# A nanobody interface with a Paenarthrobacter response regulator

The target was a response regulator transcription factor from Paenarthrobacter, or one domain of it: MSSPAVGGSAAIGHRAVVIEDDADIALLITIIMESMGYVVRTAQTGPAGIRAVQAVKPAVITTDLGLPGMTGLDVIAAIREYSDAPILVVSANHDPAAVELALRAGASGFLPKPFRPQALRSHVAGLDRGVMTSAQGEA

The starting nanobody, numbered sequentially along its chain, was: EVKLVESGGGLVQPGGSLRLSCAASGSDTRLVLMGWYRQTPGKQRDLVADIYPEGMIDYGDSVKGRFTISRDNTKNTVYLQMNSLKPEDTAVYYCYGLNRQAQEYWGQGTQVTVSS

Backbone model:
């Protein structure tokens, strides 16, 4: 049974949630993911991010680790209580121990800051198998 | 379409200073991110500095404390003040920009040479 809801040959309009307290970084992630065909909801705190994931039921989630009031590890754990969606951690904290803790908490990948747009595209495409832009990222 | 034009490169002695400028022109010059990368022969382009519209700045580790990036949004221009220059700062410096459609733009590059 095929779904008629979204156009023809490729999946487009996937929903994403971006959890990031810095407005400049949130905008950067948003424009890159929108260029890949996502409809993006942003959240600037951990609790707002968790609520956005519940409401949006996204195909891909990104989260910072250094969120105000609630750690990104706590956010990952909370999301994993009810969602299997891929979670990409985007964080300036690239200590191997922090990466390991994020993965054990349920993250699906890790992208250190600062990052080039192509790196984000590649990570997101690898996590969401329906994204068509991964072929354009090969240089 | 955006065009980036660098200026201010040249030859300078160790310990000296240079100021690079990059002006954005074209049909849509509202860039989300502007910055500088540098490249030596046989190597990849390395981040020197990025600046965002709300003032967030990233520096490459080797230039922190010596280089300062600034942005004049009214002129769509980014500047790189390079102080305490070292021979290892010798490179082609490229202006970089990213628009709201995530399209990347690069300048043609300007040579900086630090030599006695």
């Amino acid at each position: 049974m095929s779904s008629p809801a979204v156009g023809g040959s490729a999946a487009i309009g996937h929903r994403a949630v971006v959890i990031e307290d810095d407005a400049d970084i949130a905008l950067l992630i948003t424009i890159i993911m929108e260029s890949m065909g996502y409809v993006v909801r942003t959240a600037q705190t951990g609790p707002a991010g968790i609520r956005a994931v519940q409401a949006v039921k996204p195909a891909v989630i990104t989260t910072d680790l250094g969120l105000p009031g609630m750690t990104g590890l706590d956010v990952i754990a909370a999301i994993r209580e009810y969602s299997d969606a891929p979670i990409l951690v985007v964080s300036a904290n690239h200590d191997p121990a922090a990466v390991e803790l994020a993965l054990r908490a349920g993250a699906s990948g890790f992208l250190p800051k600062p990052f080039r747009p192509q790196a984000l595209r590649s990570h997101v495409a690898g996590l969401d198998r329906g994204v068509m832009t991964s072929a354009q990222g090969e240089a | 379409e955006v065009k980036l034009v660098e200026s201010g490169g040249g030859l300078v002695q160790p310990g000296g200073s240079l100021r690079l400028s990059c002006a954005a022109s074209g049909s849509d010059t509202r860039l989300v991110l502007m910055g500088w990368y540098r490249q030596t022969p046989g190597k990849q382009r390395d981040l020197v500095a990025d600046i965002y519209p709300e003032g967030m700045i990233d520096y490459g580790d080797s230039v922190k404390g010596r280089f300062t990036i600034s942005r004049d949004n009214t002129k769509n221009t980014v500047y790189l003040q390079m102080n305490s220059l070292k021979p290892e700062d010798t490179a082609v410096y490229y202006c970089y920009g990213l628009n709201r459609q995530a399209q990347e733009y690069w300048g043609q590059g300007t040579q900086v040479t630090v030599s006695s």

All structures and binding effects described here were computed, and none was measured.

## CDR1 and CDR2 beside the target's helical face

Step 1 paired V32P in CDR1 with E54W in CDR2, and was computed to be highly unfavorable against the parent, at this point the starting design. V32 had rested against target L27 and I31, while E54 lay against target D24 and hydrogen-bonded to it through the backbone. The variant had no reliable bound pose. Proline's rigidity or tryptophan's bulk could have been responsible.

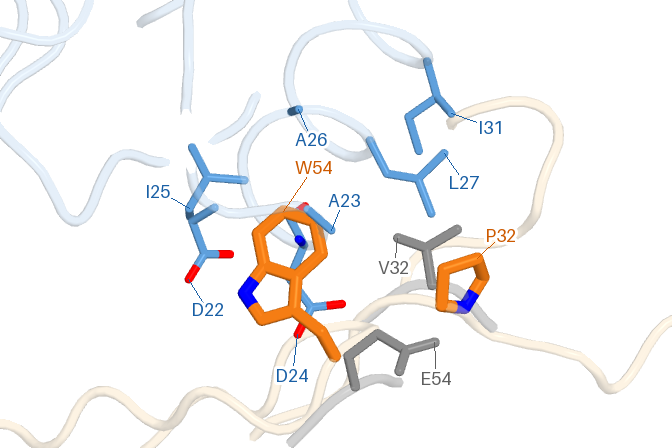
V32P and E54W are overlaid on the parent's pose, with old side chains gray, new ones orange and target residues, including D24, L27 and I31, blue. Dashes in these pictures mark polar contacts in a single prediction; the discussion ignores those that don't recur across predictions.

Step 2, G55Y in CDR2, brought a large predicted loss. G55 had only grazed target D24, yet with tyrosine the nanobody could not be placed with confidence. Glycine allows backbone angles that other residues resist, so it may have served the shape of the loop.

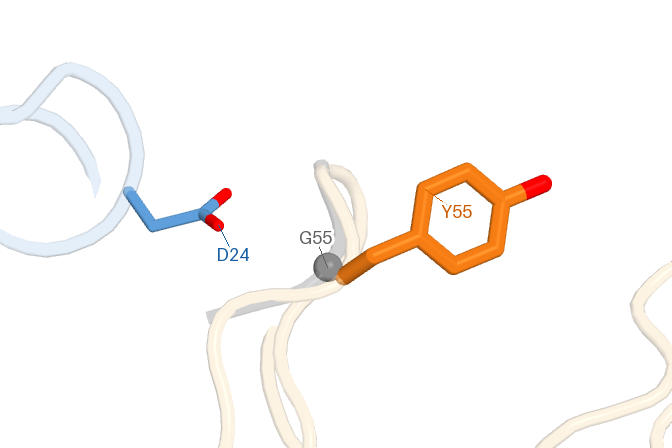
G55Y is overlaid on the parent's pose beside target D24.

## The flank along L27, I31 and P117

In step 3, Y96I at the base of CDR3 was far inferior by the score. The tyrosine had made only marginal contact with target P117, and the isoleucine variant lacked a dependable pose. So faint a contact did not explain the result.

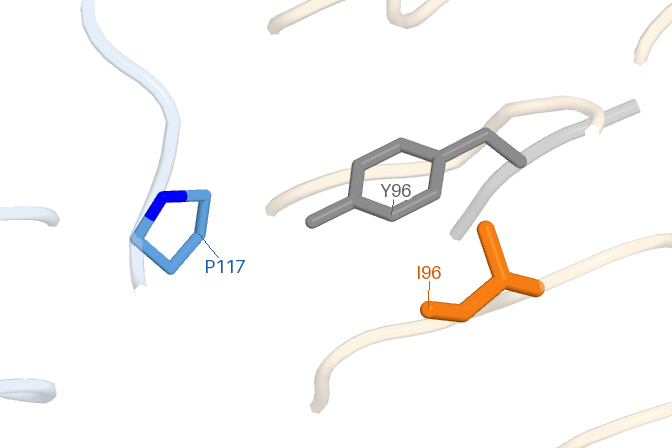
Y96I is shown with target P117.

Step 4 combined G55R with the CDR3 substitutions N99L and R100K, for a large predicted loss. G55 had skimmed target D24, N99 had skimmed I31, and R100 both L27 and I31. No convincing complex emerged. Removing the glycine again was a plausible cause, though it was not isolated here.

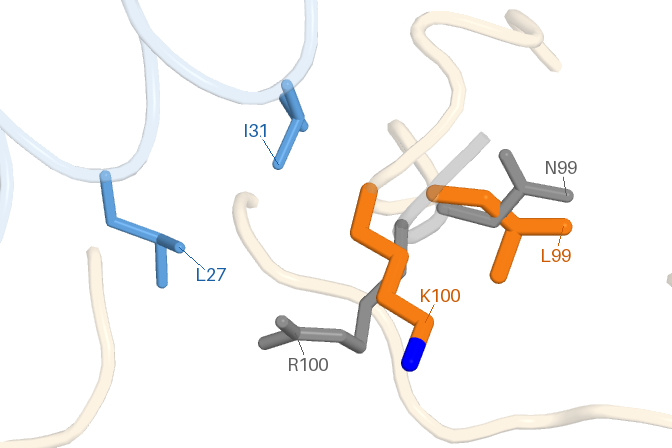
N99L and R100K are overlaid on the parent's pose near target L27 and I31.

V32L alone, in step 5, was computed to be strongly unfavorable. Valine had fitted against target L27 and I31, whereas leucine left the binding mode uncertain. Both side chains suit a nonpolar surface, so the longer one may have fitted poorly among this parent's neighboring residues.

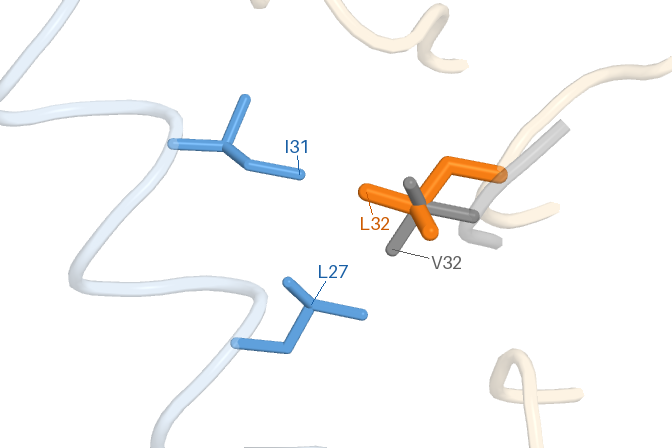
V32L is shown with target L27 and I31.

Step 6 made E54G and A102I, and fell far below the parent by the score. E54 had engaged target D24, while A102 in CDR3 had sat against I32 and formed a backbone hydrogen bond with R121. The variant found no trustworthy pose. A looser CDR2 or crowding in CDR3 might each account for that.

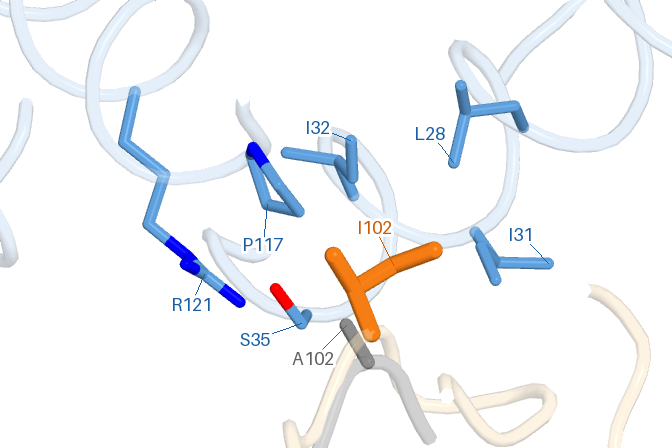
A102I is overlaid on the parent's pose near target I31, I32, P117 and R121.

## CDR2 from P114 to D24, and the rim of CDR3

Step 7, D58V in CDR2, gave a clear predicted loss. Valine lay against target P114 just as aspartate had, but binder Y52 lost its contact with target I25. A more hydrophobic partner for the proline thus brought no benefit, perhaps because it disturbed the seating of CDR2.

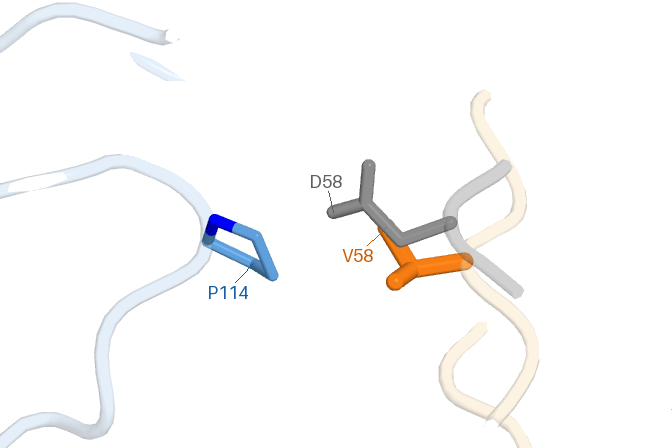
D58V is shown with target P114.

The step 8 combination of G55T, N99W and R100A was computed to be highly unfavorable. The original residues had only brushed target D24, L27 and I31, and their replacements yielded no credible pose. As in steps 2 and 4, G55 had been removed, although the CDR3 changes may also have contributed.

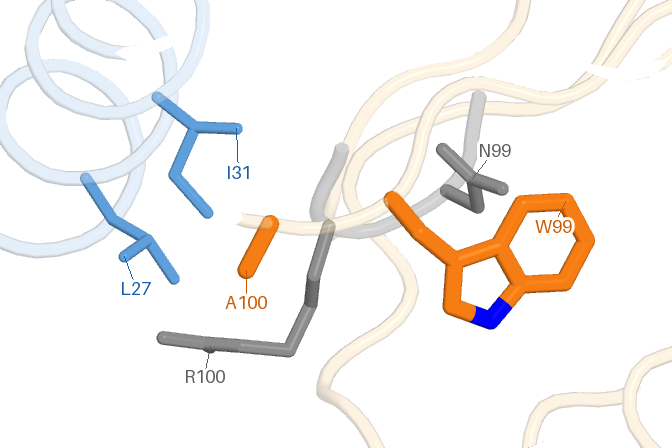
N99W and R100A are shown with target L27 and I31.

Step 9 introduced Y52I, L98S and R100K, and the predicted loss was large. Y52 had covered target D24, I25 and L28, and L98 in CDR3 had met I31 and P117, while R100 was peripheral. The complex could no longer be modelled reliably, probably because two packing side chains had shrunk at once.

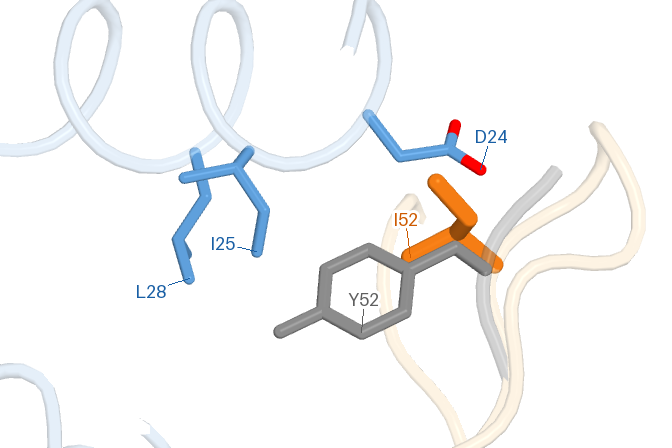
Y52I is overlaid on the parent's pose against target D24, I25 and L28.

In step 10, M56N in CDR2 was about level with the parent by the score. Methionine had lain against target D24 and I25, with a backbone hydrogen bond to D24. Asparagine hydrogen-bonded to both D22 and D24 and stayed against D24, but let go of I25. The polar gain apparently offset the lost packing, and the parent was kept.

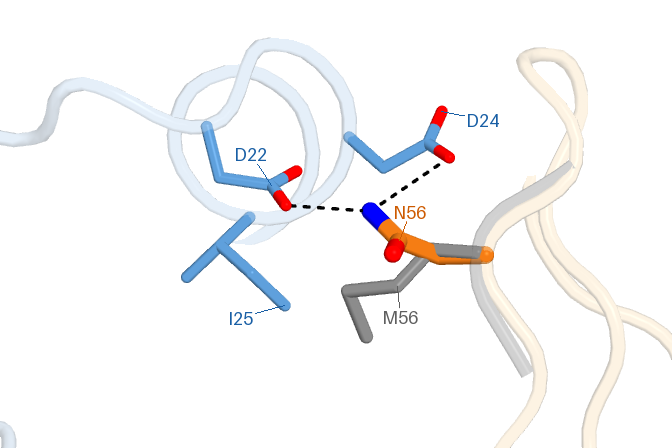
M56N is shown with target D22, D24 and I25.

R100L, in step 11, produced no appreciable predicted change and was not carried forward. Arginine had grazed target L27 and I31, and leucine grazed only I31. The positive charge seemed dispensable, but a hydrophobic replacement that scarcely reached the surface added nothing.

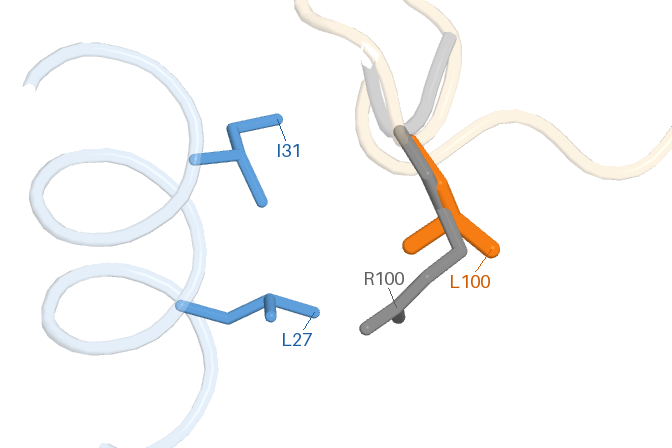
R100L is shown with target L27 and I31.

Step 12 joined M56N, R100M and E104F, and was computed to be severely unfavorable. M56 had contacted target D24 and I25, R100 had brushed L27 and I31, and E104 in CDR3 had brushed P117. No well-defined pose remained. Since M56N and a different aliphatic residue at 100 had each been tolerated, suspicion fell on E104F or on the combination.

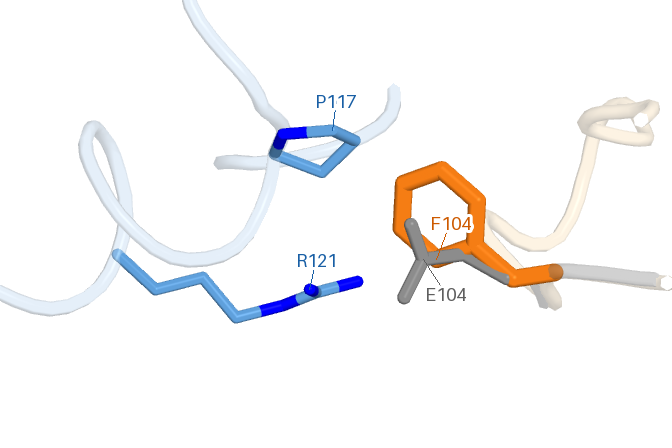
E104F is overlaid on the parent's pose near target P117 and R121.

Step 13 tested Y52V alone, which was far inferior by the score. The tyrosine had spanned target D24, I25 and L28, and with valine the placement became unreliable. Together with step 9, this suggested that a short, branched side chain could not stand in for a broad ring.

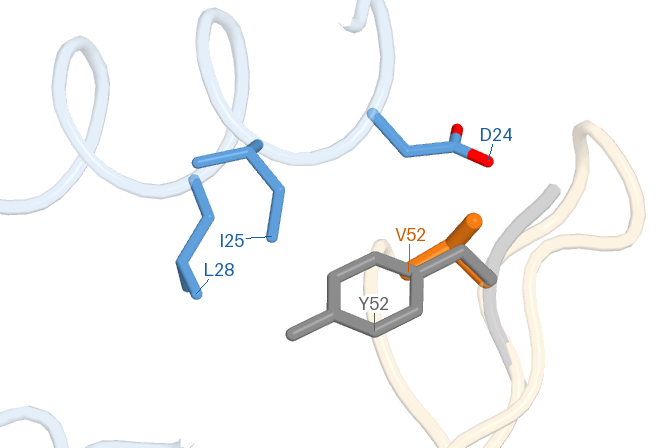
Y52V is overlaid on the parent's pose against target D24, I25 and L28.

## The acidic pair and the neighboring hydrophobic patch

Step 14 brought together V32L, M56R and R100Y, for a clear predicted gain that made this variant the parent. L32 kept valine's contacts with target L27 and I31 and added L28. R56 preserved methionine's contacts with D24 and I25 and formed a salt bridge to D22, despite approaching the like charge of target K113. Y100 settled against L27, which arginine had only skimmed.

No single substitution could be credited. V32L had been a large predicted loss on its own, so its effect evidently depended on the accompanying changes.

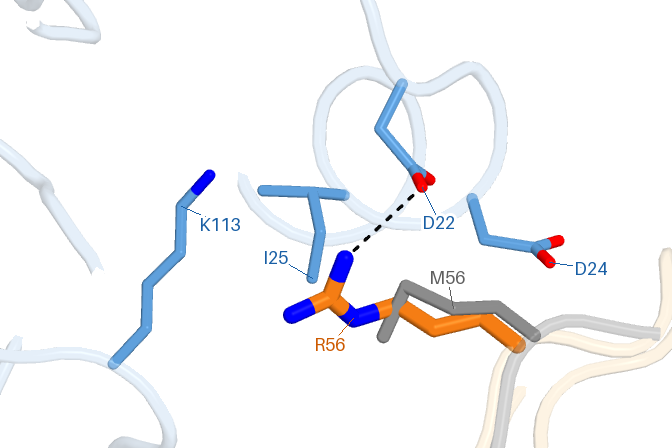
M56R is shown with target D22, D24, I25 and K113.

E54S, in step 15, was computed to be favorable and was carried forward. Glutamate had pressed against target D24 and bonded to it through the backbone, while serine made a hydrogen bond without that packing. Binder R56 gave up its own backbone bond to D24 but gained packing against D22. Removing a negative charge beside an aspartate, while keeping a hydrogen-bonding group, probably helped.

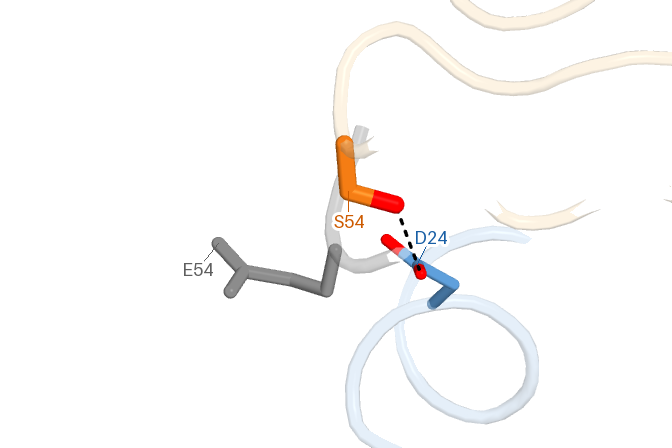
E54S is shown with target D24.

Step 16 applied R56Y, Y96E and L98V, with a large predicted loss. In the current parent, R56 lay along target D22, D24 and I25 and was salt-bridged to D22, while Y96 and L98 both rested on P117. The variant had no secure pose. Tyrosine could not sustain the salt bridge and both partners of P117 had shrunk, so several causes were possible.

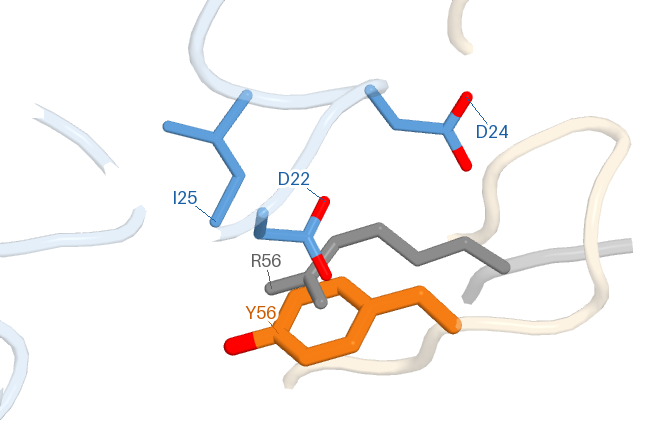
R56Y is shown with target D22, D24 and I25.

In step 17, Y52F with L98F was superior by the score and became the parent. F52 kept the tyrosine's contacts with target D24 and L28 and regained I25. Where L98 had met only P117, F98 also reached L28, I31 and I32. Binder L33 gained contact with P117 and Y100 with I31, while L32 withdrew from L27 and I31, and A102 from I31. The larger ring at 98 plausibly filled the hydrophobic patch better, though neither substitution was tested alone.

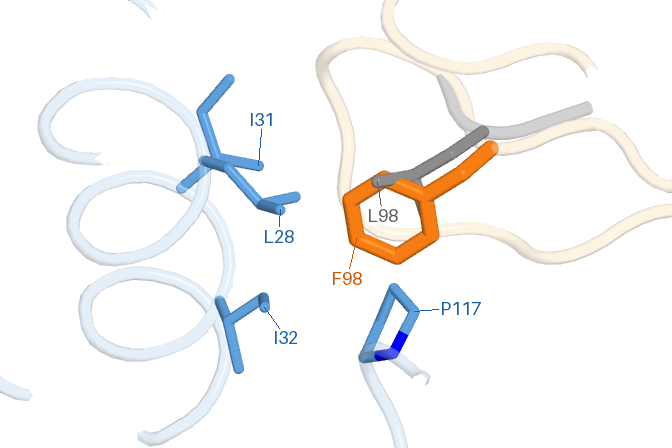
L98F is shown with target L28, I31, I32 and P117.

Step 18 combined L32Q, R56I and E104N, and was computed to be strongly unfavorable. L32 had touched target L28, R56 had covered D24 and I25 and paired with D22, and E104 by now formed a salt bridge with R116. No reliable complex was obtained. Losing both charge pairs while making a nonpolar contact polar offered a likely explanation, but the effects could not be separated.

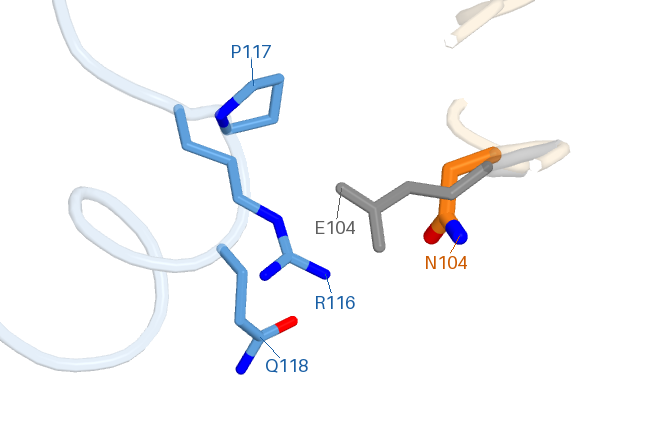
E104N is overlaid on the parent's pose near target R116, P117 and Q118.

## The assembled interface

The best design came from step 17 and carried V32L, Y52F, E54S, M56R, L98F and R100Y. It was far superior to the start by the score, and its interface was predicted with confidence.

Its sequence was: EVKLVESGGGLVQPGGSLRLSCAASGSDTRLLLMGWYRQTPGKQRDLVADIFPSGRIDYGDSVKGRFTISRDNTKNTVYLQMNSLKPEDTAVYYCYGFNYQAQEYWGQGTQVTVSS

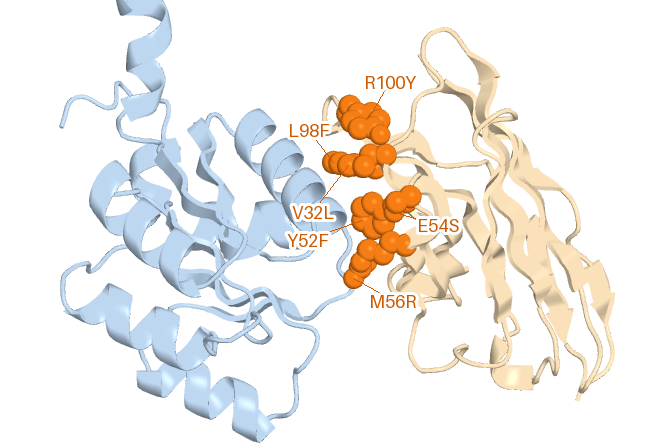
The whole final complex is shown with the target pale blue, the binder pale orange and the side chains that differ from the start as orange spheres.

On the hydrophobic surface formed by target I25, L28, I31, I32 and P117, the predictions favored aromatic rings at binder positions 52 and 98, supported by L32, L33, Y96 and Y100. At the target's acidic D22 and D24, they favored a small, neutral hydrogen-bonding residue at 54, and the best design also placed a long, positive side chain at 56. Target R116 was met by the negative charge of binder E104 and by framework Y37 and W106, while binder L47 and D58 lay against target P114.

The predictions argued against short, branched residues at 52, valine at 58, and leucine at 32 introduced alone. They also favored keeping G55 and Y96, since every variant that replaced either was a large predicted loss, even though both had scarcely touched the target at the start.